Q: An aspartate on a loop of the flagellar assembly factor FliW, from Bacillales, offers its charge beside a patch of leucines. This is the site for an antibody Fv.

The target sequence is: MNIQTKFLGEVEINLSEIITFENGLPGFQEYTKYILLGLDADLPIALLQSTEDEQIGFVVGYPFAFKQDYAFELSEEDKEQLQFEEESEAATYTVITLKENFADSTINLLAPIVINMKQKLGKQIVLQDSEKYPLRYQIAIAEGSGK

The starting heavy and light chains are: VH: QVQLPESGPRLVKPSETLSLTCSVSGESIFNLRLAWTWIRQHPGKGLEWIGNISVFEKTYYSPSLKTRLTISIDTSKNQFYLRLNSATAADTAVYYCARILLIYGESRITPIGMDVWGQGTTVTVSS VL: DIVMTQSPLSLPVTPGEPASISCRSSQSVVYSNGKMFLDWYLQKPGQSPQLLIYLASKRASGVPDRFSGSGSGTYFTLKISRVEAEDVGVYYCMQVLQYPLTFGQGTKVEIK

The predicted pose of the binder on its target:
Amino acid sequence: MNIQTKFLGEVEINLSEIITFENGLPGFQEYTKYILLGLDADLPIALLQSTEDEQIGFVVGYPFAFKQDYAFELSEEDKEQLQFEEESEAATYTVITLKENFADSTINLLAPIVINMKQKLGKQIVLQDSEKYPLRYQIAIAEGSGK
Amino acid sequence: QVQLPESGPRLVKPSETLSLTCSVSGESIFNLRLAWTWIRQHPGKGLEWIGNISVFEKTYYSPSLKTRLTISIDTSKNQFYLRLNSATAADTAVYYCARILLIYGESRITPIGMDVWGQGTTVTVSS
Amino acid sequence: DIVMTQSPLSLPVTPGEPASISCRSSQSVVYSNGKMFLDWYLQKPGQSPQLLIYLASKRASGVPDRFSGSGSGTYFTLKISRVEAEDVGVYYCMQVLQYPLTFGQGTKVEIK
Repeated sequence: MNIQTKFLGEVEINLSEIITFENGLPGFQEYTKYILLGLDADLPIALLQSTEDEQIGFVVGYPFAFKQDYAFELSEEDKEQLQFEEESEAATYTVITLKENFADSTINLLAPIVINMKQKLGKQIVLQDSEKYPLRYQIAIAEGSGK
Repeated sequence: QVQLPESGPRLVKPSETLSLTCSVSGESIFNLRLAWTWIRQHPGKGLEWIGNISVFEKTYYSPSLKTRLTISIDTSKNQFYLRLNSATAADTAVYYCARILLIYGESRITPIGMDVWGQGTTVTVSS
Repeated sequence: DIVMTQSPLSLPVTPGEPASISCRSSQSVVYSNGKMFLDWYLQKPGQSPQLLIYLASKRASGVPDRFSGSGSGTYFTLKISRVEAEDVGVYYCMQVLQYPLTFGQGTKVEIK
């Protein structure tokens, strides 16, 4: 299946990899179907692209690559909504606000996106401690491979 | 129309740094569908890939040059750069910049072709 | 590293006749989805290289249909169905499947 995307043009996707956000994302509740598309082979960054509207897409990253001690607890309600059987099924992403110079970009540690990779269910979680979880955490130049 | 003129000193002394600029015109260098490439051609020889850089500042370098090579990008100036330290006569070549198209899929990102090239600039490394 | 080997290295041609250039890779340039990450470039005398063919068989924009690419696995061919005088220059294949990206050594095409 081919879809149009916000930044990458037409991309071929596998329907089995579509992730359902049953209540959408904050500010975009009407869009419930997304696909993750990698943006670099070696960097932990991707496009979370709506399959329903080409203009709806968010650059996301694997937060542990930028802040190694990043950690948070899911509520029991969130675990039930995401249908986790084991925590090893969880993937965590954070929205990246891209700047023209990438090293100046920021990630939203306050509101991680959690995905059950087995069930293909996702939810954006808002954490409570904004000092521990900054909204605009600058990605110091963290080398994935020799930058 | 997209153009990629190369510029920089045409004569470099041995042991000094070879530095080149590629100025992109007719499009923004900040483009997730592209990577930016340096290629060289020694006198009477074939083409040699030097390295790529993306707007995420991710670089890939030729193994033979990697220890001396830096490729960088400045999106605000719409330019990317080549810096080759400790130049020797073996670095005498025509240097080209090019853009390379990327294909995205769920599992990989792959270059597919260099569809726009600069005109080339000759750099001589000589005492 | 994937080594690209072209044959012949020199190809004298007569205008109006077909021409064929081969390119062999030391390992497969075919990805698991069947796409073949193999380019062809032409460098005309005194000019920068220009893309002719990508993905082994797709013509780049503005490239005449007398140029065609084919092949599979480790063996690829560029064909010119009717050579014209403007087709002289050095032809390069290039694999773009994996880093480091590598060129063939070139095939010089010239009029007899």

How should I read the results?

A: Every structure and binding outcome here is predicted by modelling, not measured. Numbering runs sequentially along each chain. Each variant is compared with the reference, the best design so far.

Q: What does heavy F56Y, in CDR-H2, do?

A: It is predicted to be strongly deleterious. Heavy Phe56 nestles among the target's Leu39, Ile45, Leu98 and Phe102, whereas the tyrosine variant cannot be placed reliably. This nonpolar pocket probably accommodates a hydroxyl poorly.

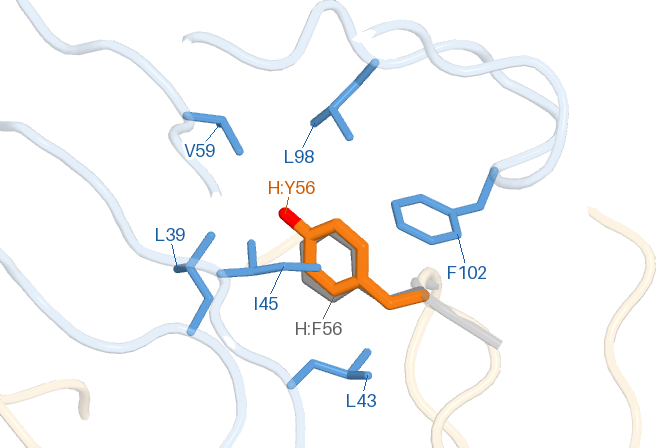
Heavy F56Y near target Leu39, Ile45, Leu98 and Phe102, with the old side chain gray, the new orange and target residues blue. Only one of the repeated predictions is pictured each time, with dashes for its possible hydrogen bonds; the discussion ignores those that don't recur across predictions.

Q: And heavy T59S, in the same loop?

A: This variant is more likely to bind, by the model, and becomes the reference. Threonine grazes target Gly146 and serine makes no lasting contact, so the contacts leave the gain unexplained.

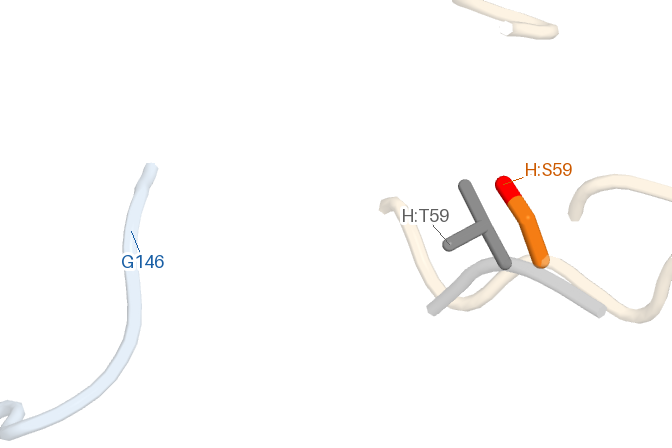
Heavy T59S near target Gly146.

Q: What about heavy L32V in CDR-H1 with Y104H in CDR-H3?

A: The pair is predicted to be highly deleterious. Both original residues touch target Leu8 and Leu39, and heavy Leu32 also reaches target Phe7. The variant's placement is uncertain. A shorter valine or a more polar histidine could each cover this greasy patch less well.

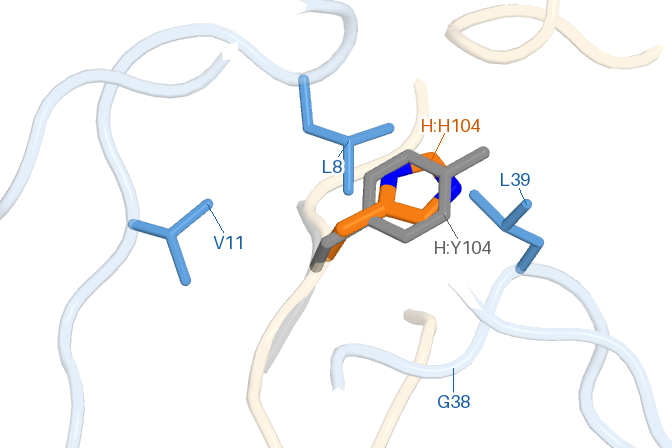
Heavy Y104H near target Leu8, Val11 and Leu39.

Q: How do heavy K58Y in CDR-H2 and E106R in CDR-H3 fare?

A: By the model, binding becomes far less likely. Heavy Lys58 forms a salt bridge with target Asp42, and heavy Glu106 hydrogen-bonds to the backbone of target Asn14. No dependable pose emerges; either the lost charge or the reversed one could be responsible.

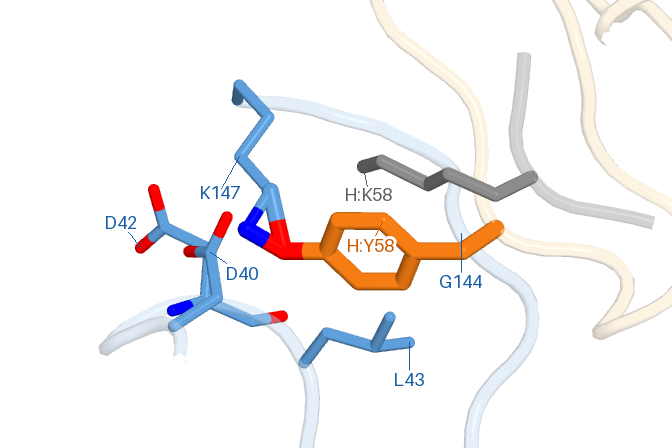
Heavy K58Y near target Asp40, Asp42 and Leu43.

Q: What happens with heavy E57I, in CDR-H2?

A: The predicted effect is severely deleterious. Glutamate only brushes target Phe102, yet the isoleucine variant has no trustworthy pose. The contacts do not explain this, though branching close to the backbone might strain the loop.

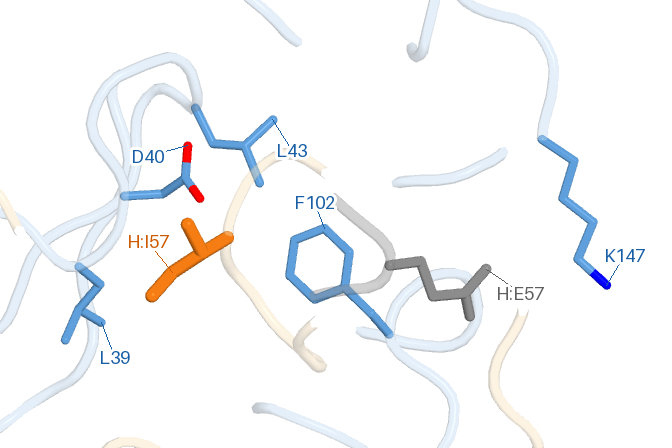
Heavy E57I, laid onto the earlier design's pose, near target Leu43 and Phe102.

Q: And heavy Y104R with I109V, both in CDR-H3?

A: Together they are predicted to be neutral, so the reference stays. Arginine keeps target Leu8 and trades Leu39 for Val11, perhaps using its nonpolar stem. Valine preserves isoleucine's contacts with target Gly38, Leu39 and Asp40.

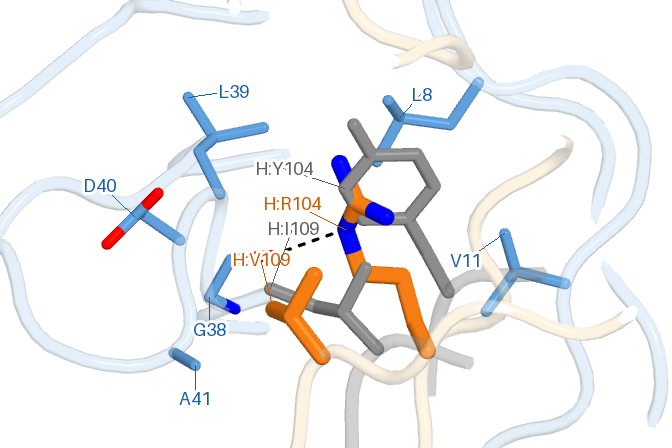
Heavy Y104R and I109V near target Leu8, Val11 and Gly38 to Ala41.

Q: What does heavy K58N do?

A: It leaves the design much less likely to bind, by the model. Lysine lies along target Asp40, Asp42 and Leu43; with asparagine, the pose is unresolved. This lone substitution suggests that the acidic loop favors a long, positive side chain.

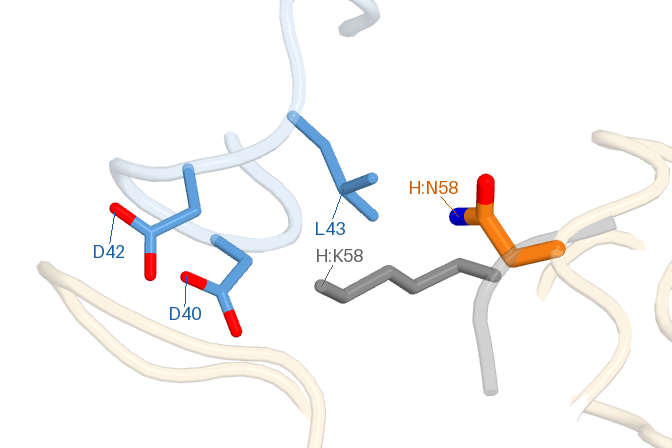
Heavy K58N near target Asp40, Asp42 and Leu43.

Q: How about heavy Y60K in CDR-H2 with G105W in CDR-H3?

A: The combination is predicted to be deleterious. Tyrosine hydrogen-bonds to target Asp42, while glycine skims target Val11 and Glu12. The variant lacks a reliable pose, possibly because lysine cannot reproduce that bond or tryptophan crowds the loop.

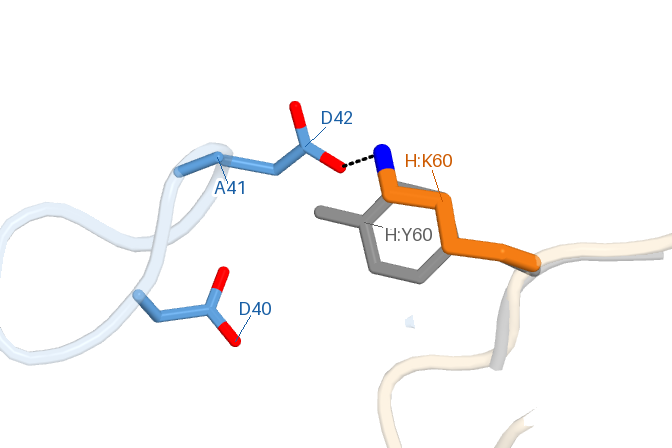
Heavy Y60K near target Asp40, Ala41 and Asp42.

Q: And heavy F30K in CDR-H1 with F56M?

A: Binding is far less likely, by the model. Heavy Phe30 rests on target Leu98 and Glu100, and heavy Phe56 fills the neighboring pocket. Without them, no convincing arrangement appears. Flexible chains may replace these rings poorly, but their effects cannot be separated.

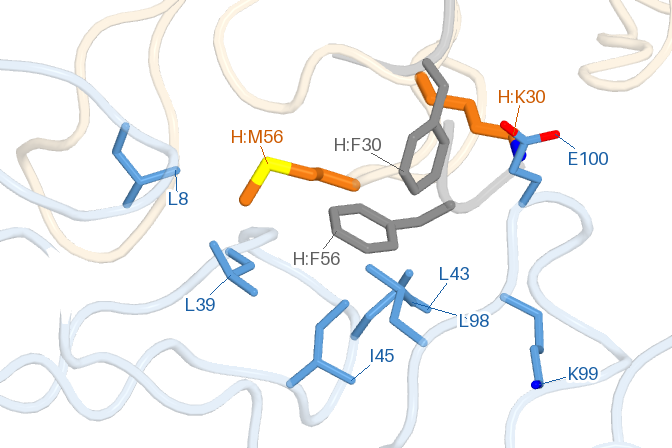
Heavy F30K and F56M, laid onto the earlier design's pose, near target Leu39, Ile45 and Leu98.

Q: What follows from heavy S54N in CDR-H2 with E106N?

A: This pair is predicted to be beneficial and joins the reference. Serine hardly reaches target Asp40, whereas heavy Asn54 hydrogen-bonds to it. Heavy Asn106 keeps the backbone bond to target Asn14 and now contacts Ile13, Glu17 and Ile35. Light Asn33 also gains a bond to target Glu12. Neutral amides may suit these acidic surroundings, though neither earns separate credit.

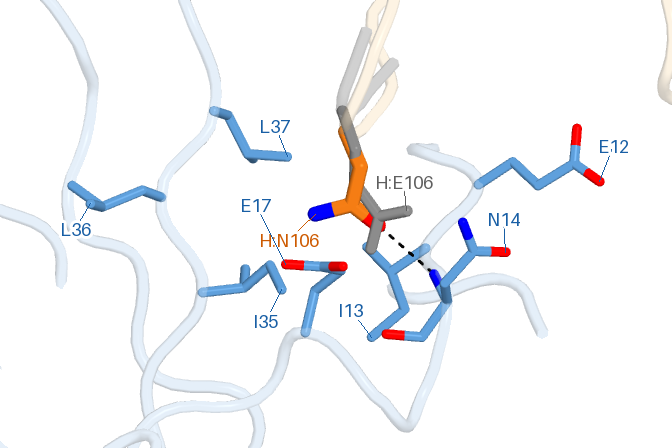
Heavy E106N near target Ile13, Asn14, Glu17 and Ile35.

Q: What about heavy L32V with K58N?

A: The model makes this variant much less likely to bind. Leucine touches target Leu8 and lysine pairs with target Asp42, while the variant has no settled pose. K58N is damaging alone, so valine's share is unknown.

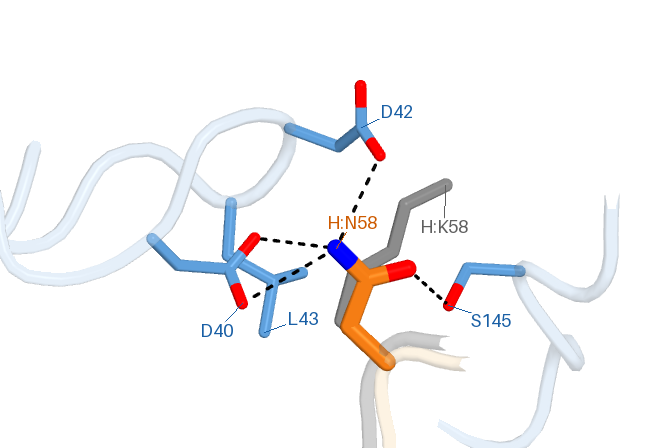
Heavy K58N near target Asp40, Asp42 and Leu43.

Q: And heavy R108Y with I109L, in CDR-H3?

A: Binding becomes more likely, by the model, and both are carried forward. Arginine has no stable contact, but tyrosine lies against target Gly38, Asp40 and Ala41. Compared with isoleucine, leucine keeps target Leu39, leaves Asp40, reaches Leu8 and adds a backbone-to-backbone hydrogen bond with Gly38. Together they plausibly seat the loop more snugly.

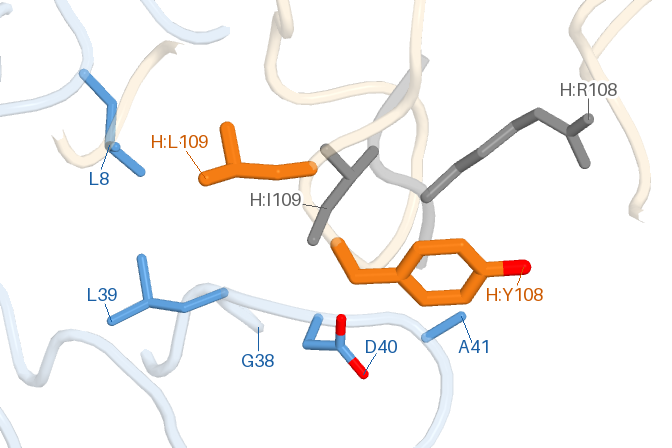
Heavy R108Y and I109L near target Leu8 and Gly38 to Ala41.

Q: How do heavy F56W and Y104F fare?

A: They are predicted to be deleterious. Tryptophan keeps phenylalanine's pocket contacts and adds target Val59. Heavy Phe104, like the tyrosine, touches target Val11 and Leu37. The contacts offer no clear cause, although the larger ring may fit awkwardly.

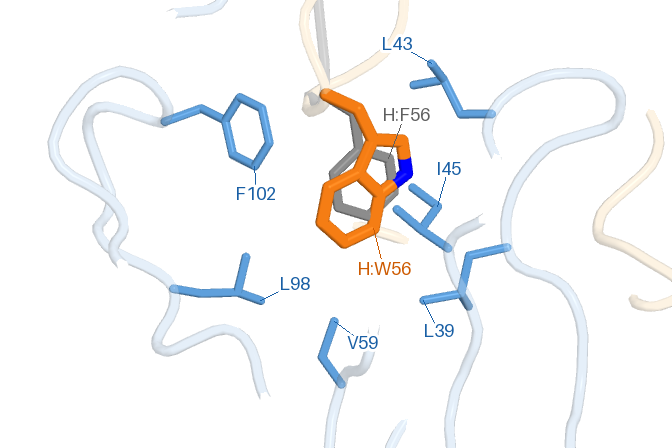
Heavy F56W near target Leu39, Ile45, Val59, Leu98 and Phe102.

Q: What about heavy R33D in CDR-H1 with Y60L?

A: A strongly deleterious effect is predicted. Arginine leans on target Phe7 and Leu8, and tyrosine hydrogen-bonds to target Asp40 and Asp42. The variant's pose is uncertain. Aspartate lacks arginine's reach and leucine lacks a hydroxyl, so either could matter.

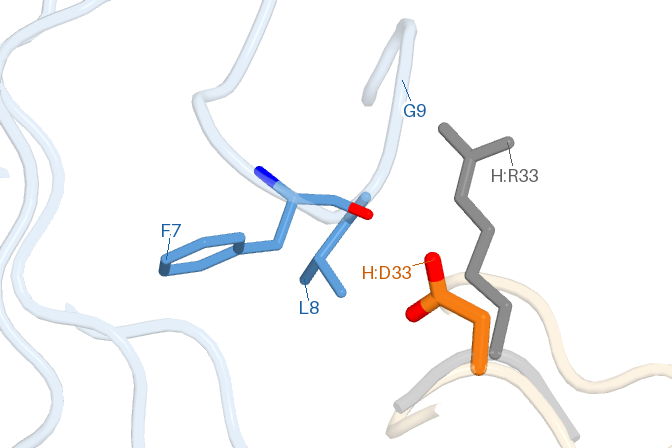
Heavy R33D, laid onto the earlier design's pose, near target Phe7, Leu8 and Gly9.

Q: And heavy Y104L with S107P, in CDR-H3?

A: This variant is less likely to bind, by the model. Leucine retains tyrosine's contacts with target Val11 and Leu37, and proline retains serine's backbone bond to target Gly38. Elsewhere, heavy Phe30 loses target Lys99 and Glu100, and heavy Tyr60 loses its bond to target Asp42's backbone, hinting at a shifted fit.

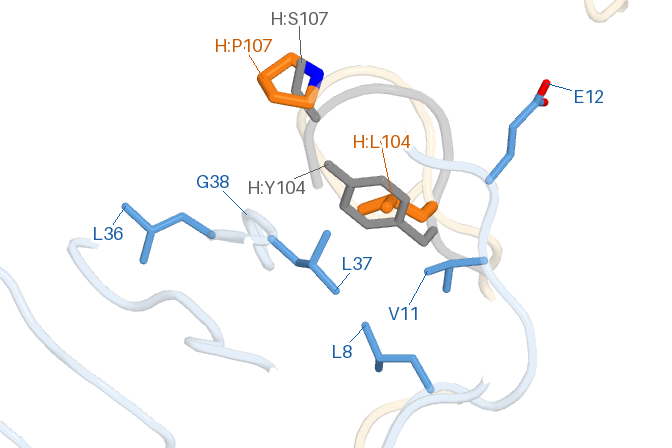
Heavy Y104L and S107P near target Val11, Leu37 and Gly38.

Q: What do heavy E57L and L101G, in CDR-H2 and CDR-H3, do?

A: They are predicted to be beneficial and enter the reference. Glutamate merely skirts target Asn101, Phe102 and Ala103, whereas leucine settles against Phe102. Heavy position 101 makes no steady contact before or after. Leucine may offer nonpolar packing without isoleucine's awkward branching, but the glycine and intervening substitutions prevent a clean comparison.

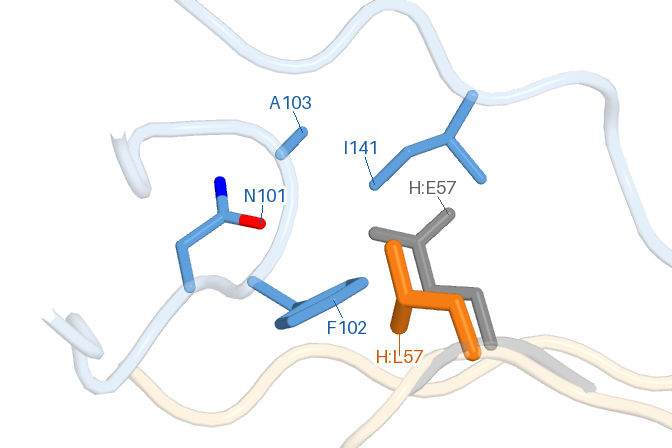
Heavy E57L near target Asn101, Phe102 and Ala103.

Q: Which design is best overall?

A: This last reference, carrying heavy S54N, E57L, T59S, L101G, E106N, R108Y and I109L. By the model, it is far more likely to bind than the start, and its interface is confidently placed.

Its sequences are: VH: QVQLPESGPRLVKPSETLSLTCSVSGESIFNLRLAWTWIRQHPGKGLEWIGNINVFLKSYYSPSLKTRLTISIDTSKNQFYLRLNSATAADTAVYYCARIGLIYGNSYLTPIGMDVWGQGTTVTVSS VL: DIVMTQSPLSLPVTPGEPASISCRSSQSVVYSNGKMFLDWYLQKPGQSPQLLIYLASKRASGVPDRFSGSGSGTYFTLKISRVEAEDVGVYYCMQVLQYPLTFGQGTKVEIK

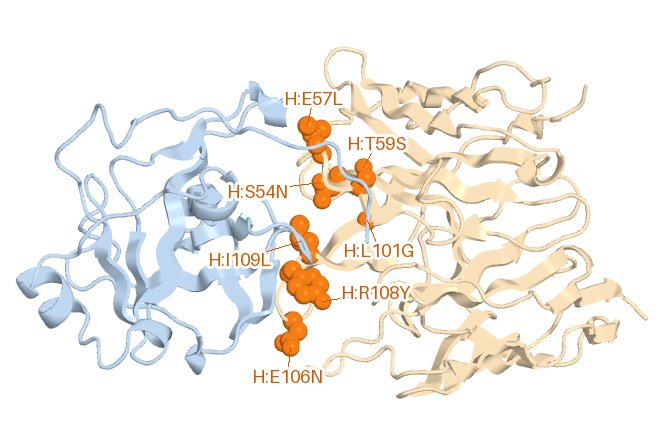
The final complex, with the target pale blue, the binder pale orange and side chains differing from the start as orange spheres.

Q: What does this target want from a binder?

A: The predictions favor phenylalanine at heavy 56 in the pocket of target Leu39, Ile45, Leu98 and Phe102, flanked by nonpolar heavy Phe30 and Leu57. Around target Asp40 and Asp42, they favor hydrogen-bond donors at heavy Asn54 and Tyr60, plus the long, positive heavy Lys58, although its salt bridge is absent from the final model. Heavy Leu32 and Arg33 cover target Phe7 and Leu8. In CDR-H3, heavy Tyr104, Tyr108 and Leu109 supply packing, while the backbones of heavy Ser107 and Leu109 bond to target Gly38.

The clearest substitutions to avoid are heavy F56Y, E57I and K58N, each predicted to be strongly deleterious alone. Replacing heavy Phe30, Leu32, Arg33 or Tyr60 also looks risky, but that evidence comes only from paired substitutions.